Side-chain replacements in a minibinder against a ChsH2 OB-fold protein

The starting design was a 76-residue minibinder that laid its sheet and a helix against strands and loops of its target, a ChsH2 C-terminal OB-fold domain-containing protein from Pseudomonadota. All structures were predicted, and all changes in binding came from a computational model rather than from measurement.

Target sequence: MQTAESRSPETQAAPSLAVLRCGACGKPTYPASAYGCQYCGAEPERGTVEQMPARGTLRNYVTVHAPLVRDMPPPFVVGEVDFAEGIREEVLLDVASEAELAPGMTVQGVIRADAPCGDRYPLRFVPASQEVQR

Starting binder sequence: GLDDYDDIEEIIYSFFRKDDEDYLRIIITFKNGLVDRYVVRFGEDGRTMEILNSNGRSRISFPLDDEDLEIILSYV

Computed backbone of the complex, before any changes:
């Protein structure tokens, strides 16, 4: 039996990236708050905010062991992820250690609003729950 | 601060310039033998921290706001 509150309380229930879909060239710019299309320069009002899956391919990662980010207790893991359509971003990986990670694996966004720094970094990434055989 | 973090054995800071930009290298040695290496780049568009893994190969940039930088510099 699922929890009674499994419905999307944040209205965009599935973790997603908000992108600006350009009305002129059709390409996405991240973040959706960008001042215009990064490819053709069209004004942002020509675009539409779309949600893209917060799922991508993990390129690289590193563990931070020092408290260099305000209110982010170490250790924490930062990864570089390739998302669809050429979007590449650095993200927080919600894992206990690098032992759970490998370059090339699929990672999936999750919302951790109640985690340390959750108001600044609510979106975190984990290895996709689907087991992928070698 | 960083010097109050019980797991840290040594912190080394060094400033350098490259291509007319200022950089701060931070090397943190932990009591368990781990070493974190960071480079803060003071660029025209703001400051970023480049994080290197323990073998020095991976580079991931992590933006720093002014408050994050104040924390880092307060340990110097």
């Amino acid at each position: 039996m699922q929890t009674a509150e499994s419905r999307s309380p944040e209205t965009q229930a599935a973790p997603s990236l908000a992108v600006l879909r350009c009305g002129a060239c059709g390409k996405p710019t991240y973040p959706a708050s960008a001042y215009g299309c990064q490819y053709c320069g069209a004004e942002p009002e020509r675009g539409t905010v779309e949600q893209m899956p917060a799922r991508g391919t993990l390129r690289n990662y590193v563990t931070v062991h020092a408290p260099l980010v305000r209110d982010m207790p170490p250790p924490f893991v930062v990864g570089e992820v390739d998302f669809a359509e050429g979007i590449r971003e650095e993200v927080l990986l919600d894992v206990a250690s690098e032992a759970e990670l490998a370059p090339g694996m699929t990672v999936q966004g999750v919302i951790r609003a109640d985690a340390p720094c959750g108001d600044r970094y609510p979106l975190r990434f984990v290895p996709a729950s689907q087991e992928v055989q070698r | 601060g960083l010097d109050d973090y019980d797991d840290i054995e040594e912190i080394i800071y060094s400033f350098f310039r490259k291509d007319d930009e200022d950089y701060l290298r931070i090397i943190i040695t932990f009591k368990n033998g781990l070493v974190d290496r960071y480079v803060v780049r003071f660029g025209e568009d703001g400051r970023t921290m480049e994080i290197l893994n323990s073998n020095g190969r991976s580079r991931i940039s992590f933006p720093l706001d002014d408050e994050d930088l104040e924390i880092i510099l307060s340990y110097v």

The binder's sheet met the target's N60 to V64 strand, the neighbouring V78 and the loop beginning at H65. Its helix lay along target L68, V69 and R70, with acidic side chains in and beside the helix reaching target R70 and R120. Each step altered the best design so far, the incumbent, and was judged against it.

The first step, I60→L in the binder's fifth strand, was predicted to bind better and became the incumbent. Leucine kept isoleucine's contacts with target N60, Y61, V62 and V78, though in this model it gave up G79 and E90. Its shape may have suited the site better, but the contacts alone did not explain the gain.

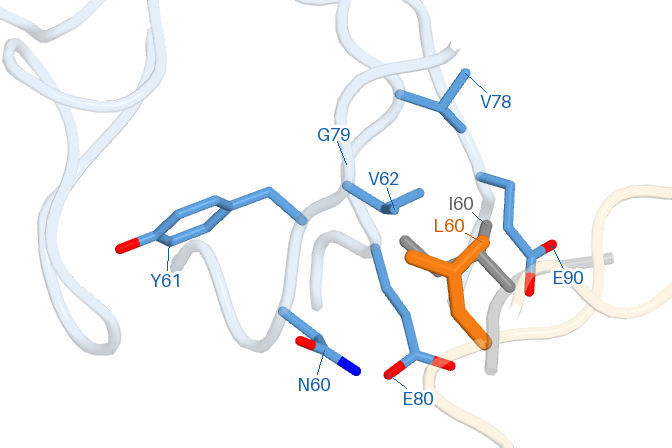
Binder I60→L near target Y61, V62 and V78, with the old side chain gray, the new one orange and target residues blue. These views use one predicted model apiece and draw its polar contacts as dashes; only those that persist from model to model count as bonds in the text.

Y38→I in the third strand came together with S58→V in a loop. Computed binding went up sharply, and both were kept. Tyrosine had touched target A66 and L68, whereas isoleucine touched only L68; valine reached target N60, where serine had lacked a steady partner. Binder M49 and I71 also settled against target L68. Closer hydrophobic packing was a plausible cause, though neither replacement could be credited alone.

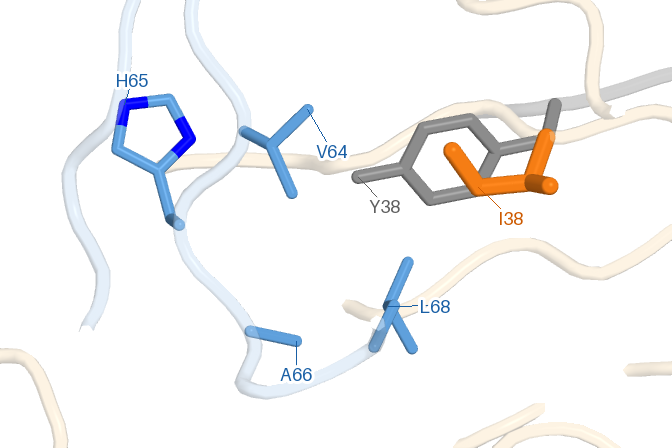
Binder Y38→I near target V64, H65, A66 and L68.

D68→F, in the helix, ranked far worse and was dropped. The aspartate had touched target V69, hydrogen-bonded to the backbone of R70 and formed a salt bridge with R120. Phenylalanine could supply neither polar interaction, which may be why the variant could not be placed reliably.

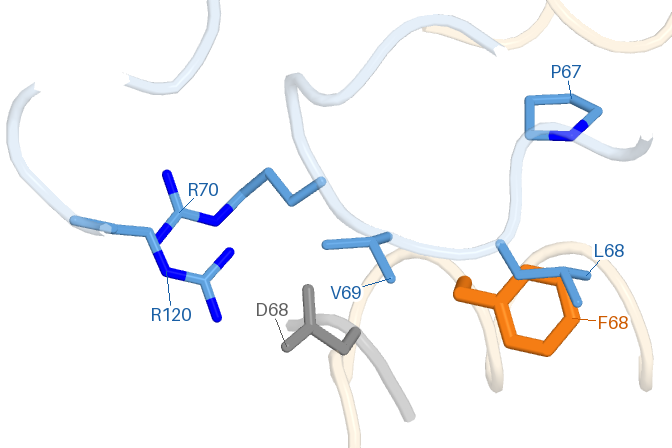
Binder D68→F, overlaid on the earlier pose, near target V69, R70 and R120.

With F30→Y in the second strand, computed binding fell steeply. Phenylalanine had rested on target H65 and A66; tyrosine stayed on H65 and hydrogen-bonded to the A66 backbone. The new bond perhaps failed to repay the cost of taking a hydroxyl out of water.

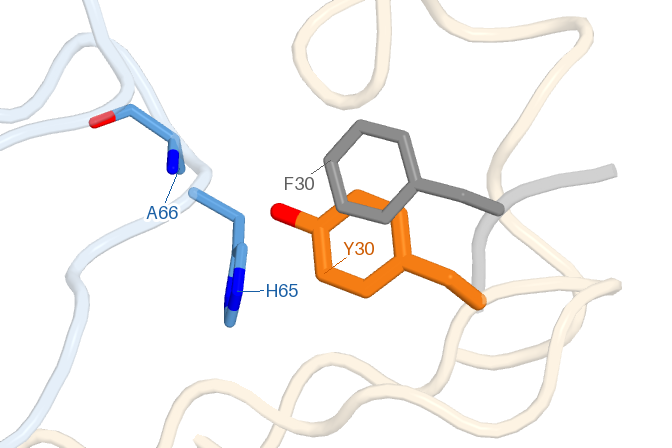
Binder F30→Y beside target H65 and A66.

L60→I restored the original fifth-strand residue and ranked worse, so leucine stayed. Isoleucine covered much the same patch, gaining target N60 and losing E80. As in the first step, branching next to the backbone seemed less suitable here.

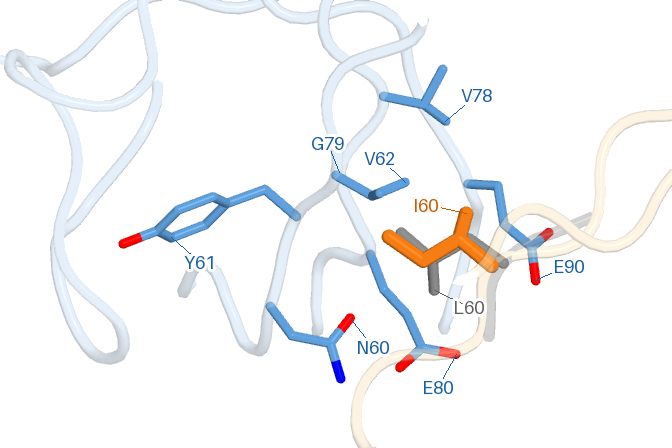
Binder L60→I among target N60, V62, V78, E80 and E90.

The third-strand replacement D36→Y was predicted to bind far worse. Aspartate had hydrogen-bonded to the backbone of target H65 and A66 and to the H65 side chain. Tyrosine instead lay against target V78, with the binder in a different pose, suggesting that the small carboxylate had held the sheet in position on this loop.

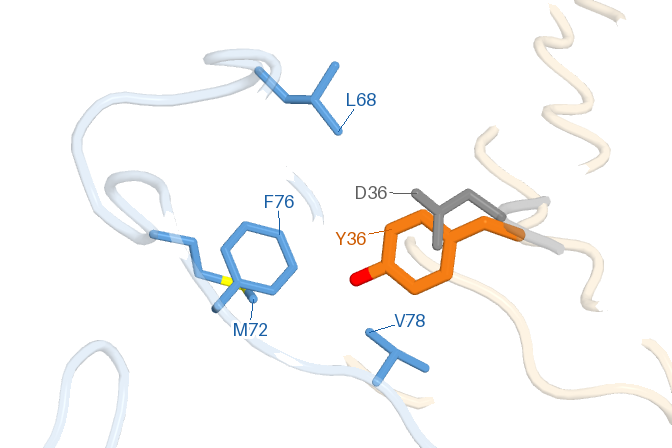
Binder D36→Y near target L68, F76 and V78, with the old binder overlaid on the new pose.

Back in the fifth strand, L60→M sent computed binding far down. Methionine kept target V78 and E90 and reached V91, but abandoned Y61, V62, G79 and E80. Hydrophobicity alone was apparently insufficient, and a flexible, unbranched chain may have filled the site less well than leucine.

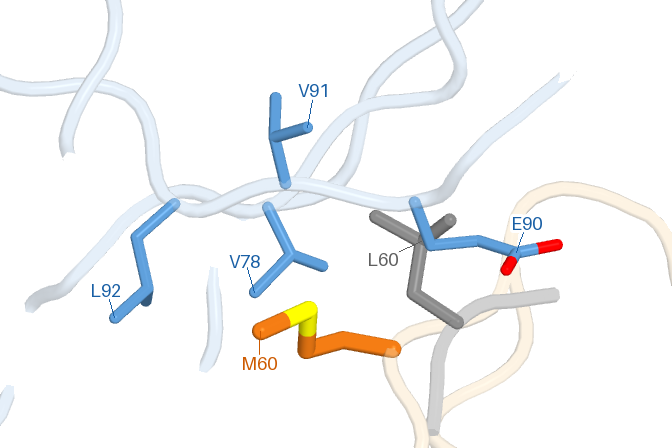
Binder L60→M near target V78, E90 and V91, with the old binder overlaid on the new pose.

Next came I51→Q in the fourth strand, which ranked far worse. Isoleucine had covered target V62 and V64, while the glutamine variant yielded no trustworthy arrangement. A polar amide was probably a poor partner for the valines, whose side chains cannot form hydrogen bonds.

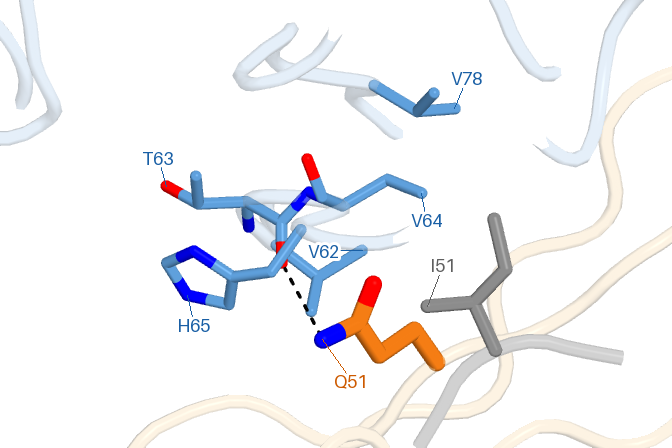
Binder I51→Q near target V62, T63 and V64.

Its neighbour in the strand, changed by L52→Y, gave better predicted binding, and this variant became the incumbent. Both leucine and tyrosine only grazed target V62, so direct contacts left the improvement unexplained.

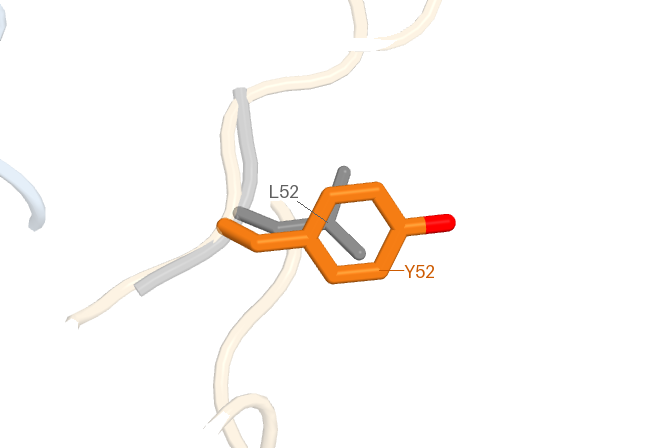
Binder L52→Y, with no target residue close enough to be drawn.

F30→I, in the second strand, ranked far worse. Without the ring that had lain on target H65 and A66, the binder's placement became uncertain. Taken with the tyrosine result, this suggested a preference for a flat aromatic face with no polar tip.

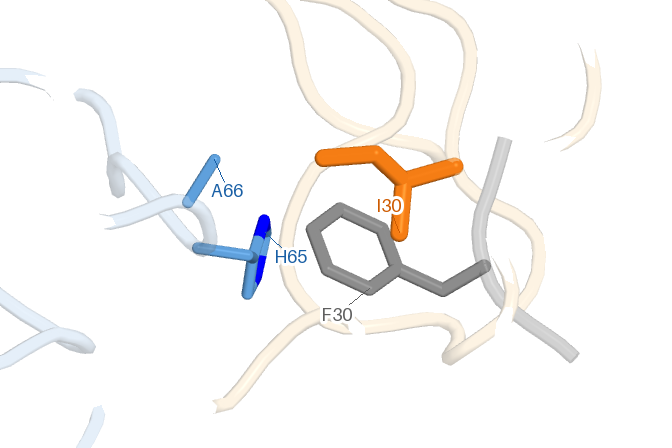
Binder F30→I, overlaid on the earlier pose, beside target H65 and A66.

After L34→H in the third strand, computed binding dropped sharply. Either side chain touched target H65, but elsewhere binder S61 lost a backbone hydrogen bond to target E90, while binder Y75 gained one to the backbone of target P67. The more polar ring may have seated the sheet less well.

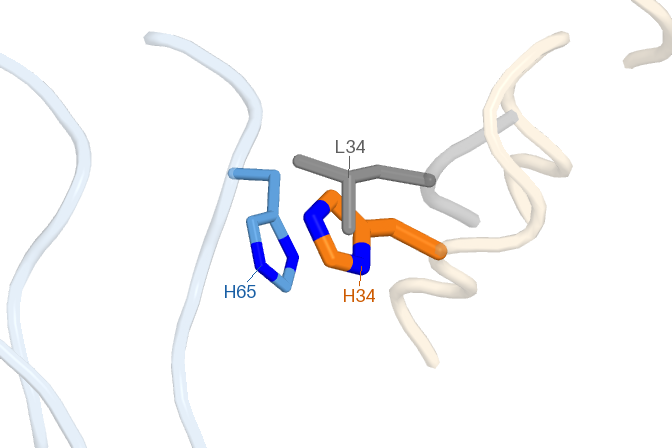
Binder L34→H beside target H65.

Two loop replacements, D3→N and D65→N, together ranked about the same, and the incumbent stood. Position 3 lost only a glancing contact with target P74. Position 65 gave up salt bridges to target R70 and R120, merely brushing the latter afterwards. Those bridges seemed dispensable, unless the two replacements offset each other.

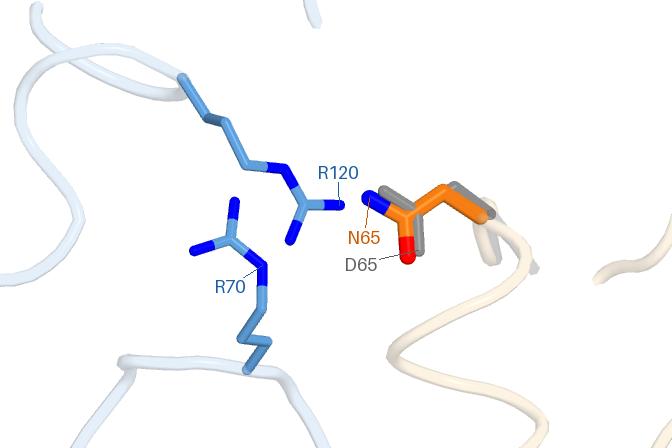
Binder D65→N near target R70 and R120.

In the third strand, L34→V left computed binding essentially unchanged and was not adopted. Valine met target H65 as leucine had, suggesting that a smaller aliphatic group was enough.

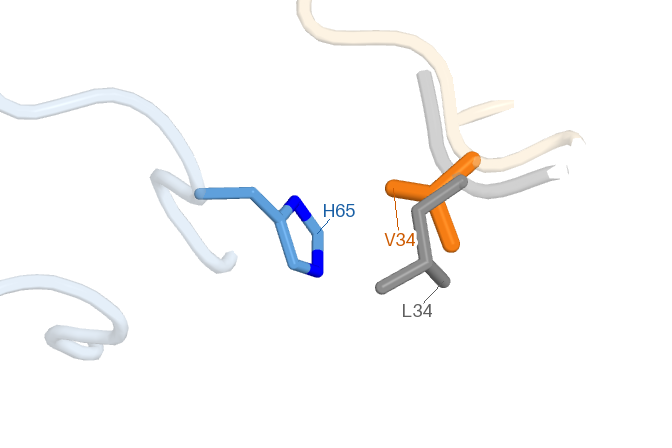
Binder L34→V beside target H65.

I51→V, in the fourth strand, was predicted to bind far worse. Valine still touched target V62 and V64, and binder Y5 left target P67, but that loss had also accompanied the neutral steps. The contacts thus gave no clear explanation; possibly isoleucine's extra carbon made a snugger fit.

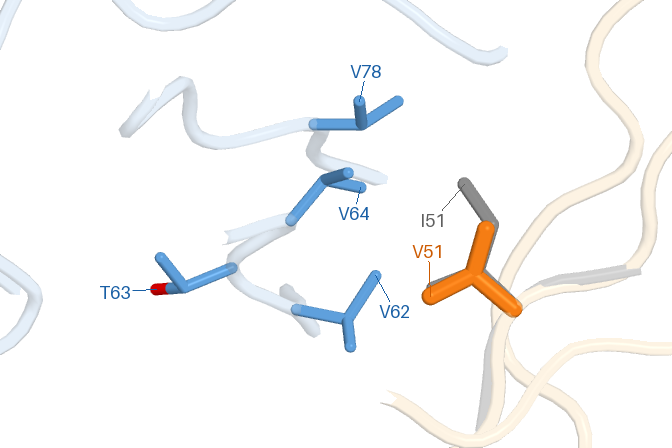
Binder I51→V near target V62, V64 and V78.

Combining I38→V and I51→P, in the third and fourth strands, drove computed binding far down. Position 38 still met target L68, and position 51 target V62 and V64, but the pose shifted and binder L60 lost target N60 and Y61. Proline, lacking a backbone NH, may have distorted the sheet, although its effect was not isolated.

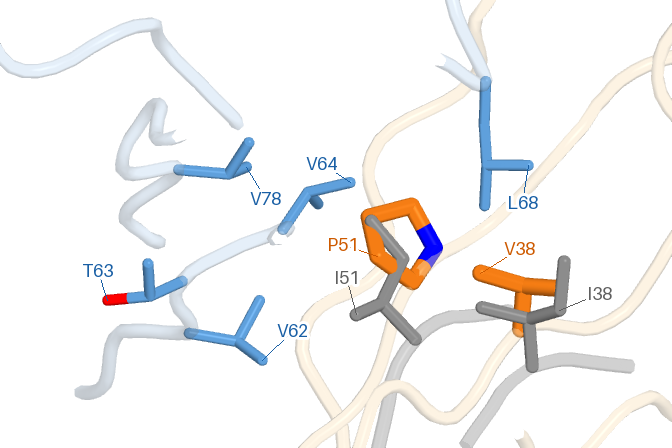
Binder I38→V and I51→P near target V62, V64 and L68.

L34→Y in the third strand, paired with I71→V in the helix, ranked far worse. Position 34 kept target H65, and position 71 kept target L68 and R70, yet binder S61 again lost its backbone bond to target E90. This echoed the histidine at 34, but the shorter helix residue could also have been responsible.

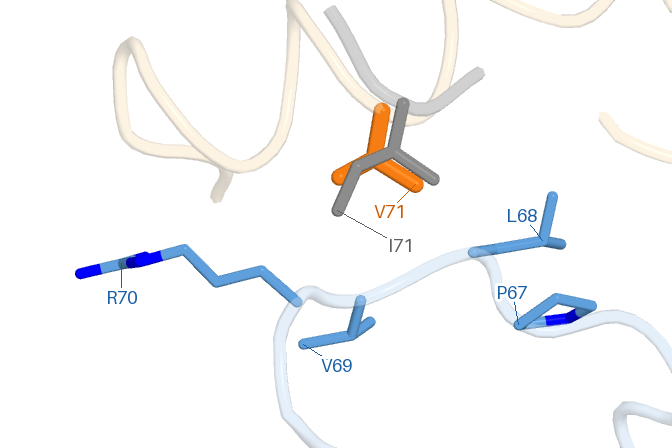
Binder I71→V near target L68, V69 and R70.

The variant with I28→M in the second strand and F62→Q in the fifth was predicted to bind far worse. No dependable pose emerged. Binder I28 had only skimmed target A66 and L68, whereas F62 had nestled among target V69, V78, L92 and Y121. Putting an amide into that hydrophobic cluster was the likelier cause, though it was not tested alone.

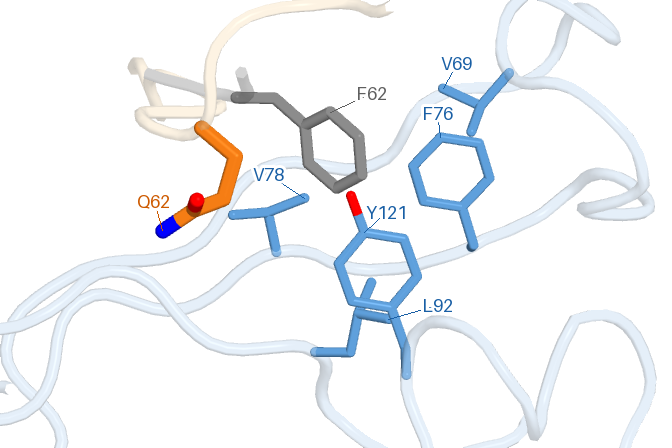
Binder F62→Q, overlaid on the earlier pose, among target V69, V78, L92 and Y121.

With D3→W in a loop and E67→Q in the helix, computed binding went down greatly. Tryptophan leaned on target P67, where aspartate had grazed P74, and glutamine traded a salt bridge with target R70 for a hydrogen bond. The backbone bond from binder S61 to target E90 also vanished. Added bulk, lost charge or both could have mattered.

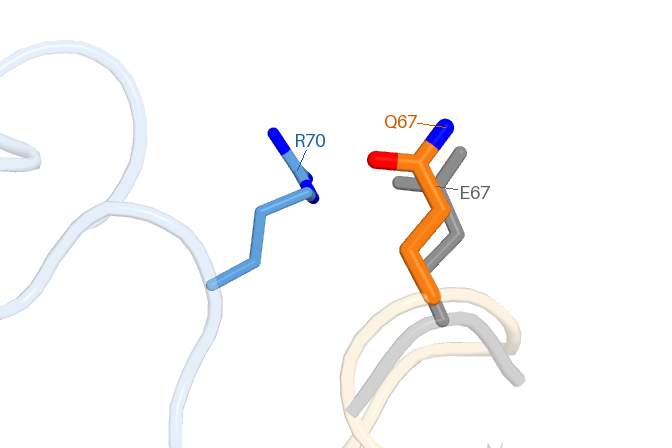
Binder E67→Q beside target R70.

The best design overall carried I60→L, Y38→I, S58→V and L52→Y. It ranked far better than the start, and its interface was predicted with confidence.

Final binder sequence: GLDDYDDIEEIIYSFFRKDDEDYLRIIITFKNGLVDRIVVRFGEDGRTMEIYNSNGRVRLSFPLDDEDLEIILSYV

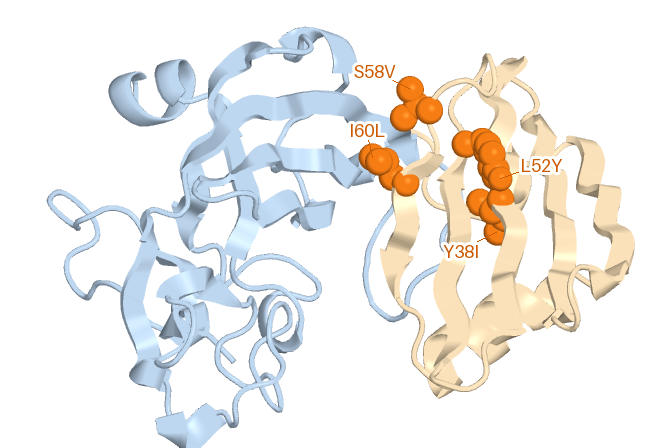
The whole final complex, with the target pale blue, the binder pale orange and side chains that differ from the start as orange spheres.

Against this target, the predictions favored closely fitted hydrophobic side chains on the binder's sheet: leucine at 60 against target Y61, V62 and V78, isoleucine at 51 over target V62 and V64, phenylalanine at 30 on target H65 and A66, and leucine or valine at 34. Paired steps also supported isoleucine at 38 with valine at 58, and probably phenylalanine at 62. Tyrosine at 52 helped for no evident reason.

Among polar contacts, they favored binder D36 bonded to target H65 and A66, and binder D68 engaging the target's R70 backbone and R120; the charge on binder D65 appeared less important. They disfavored aromatic rings in place of D36 or D68, polar groups at the hydrophobic positions, and even small changes of shape at binder positions 51 and 60.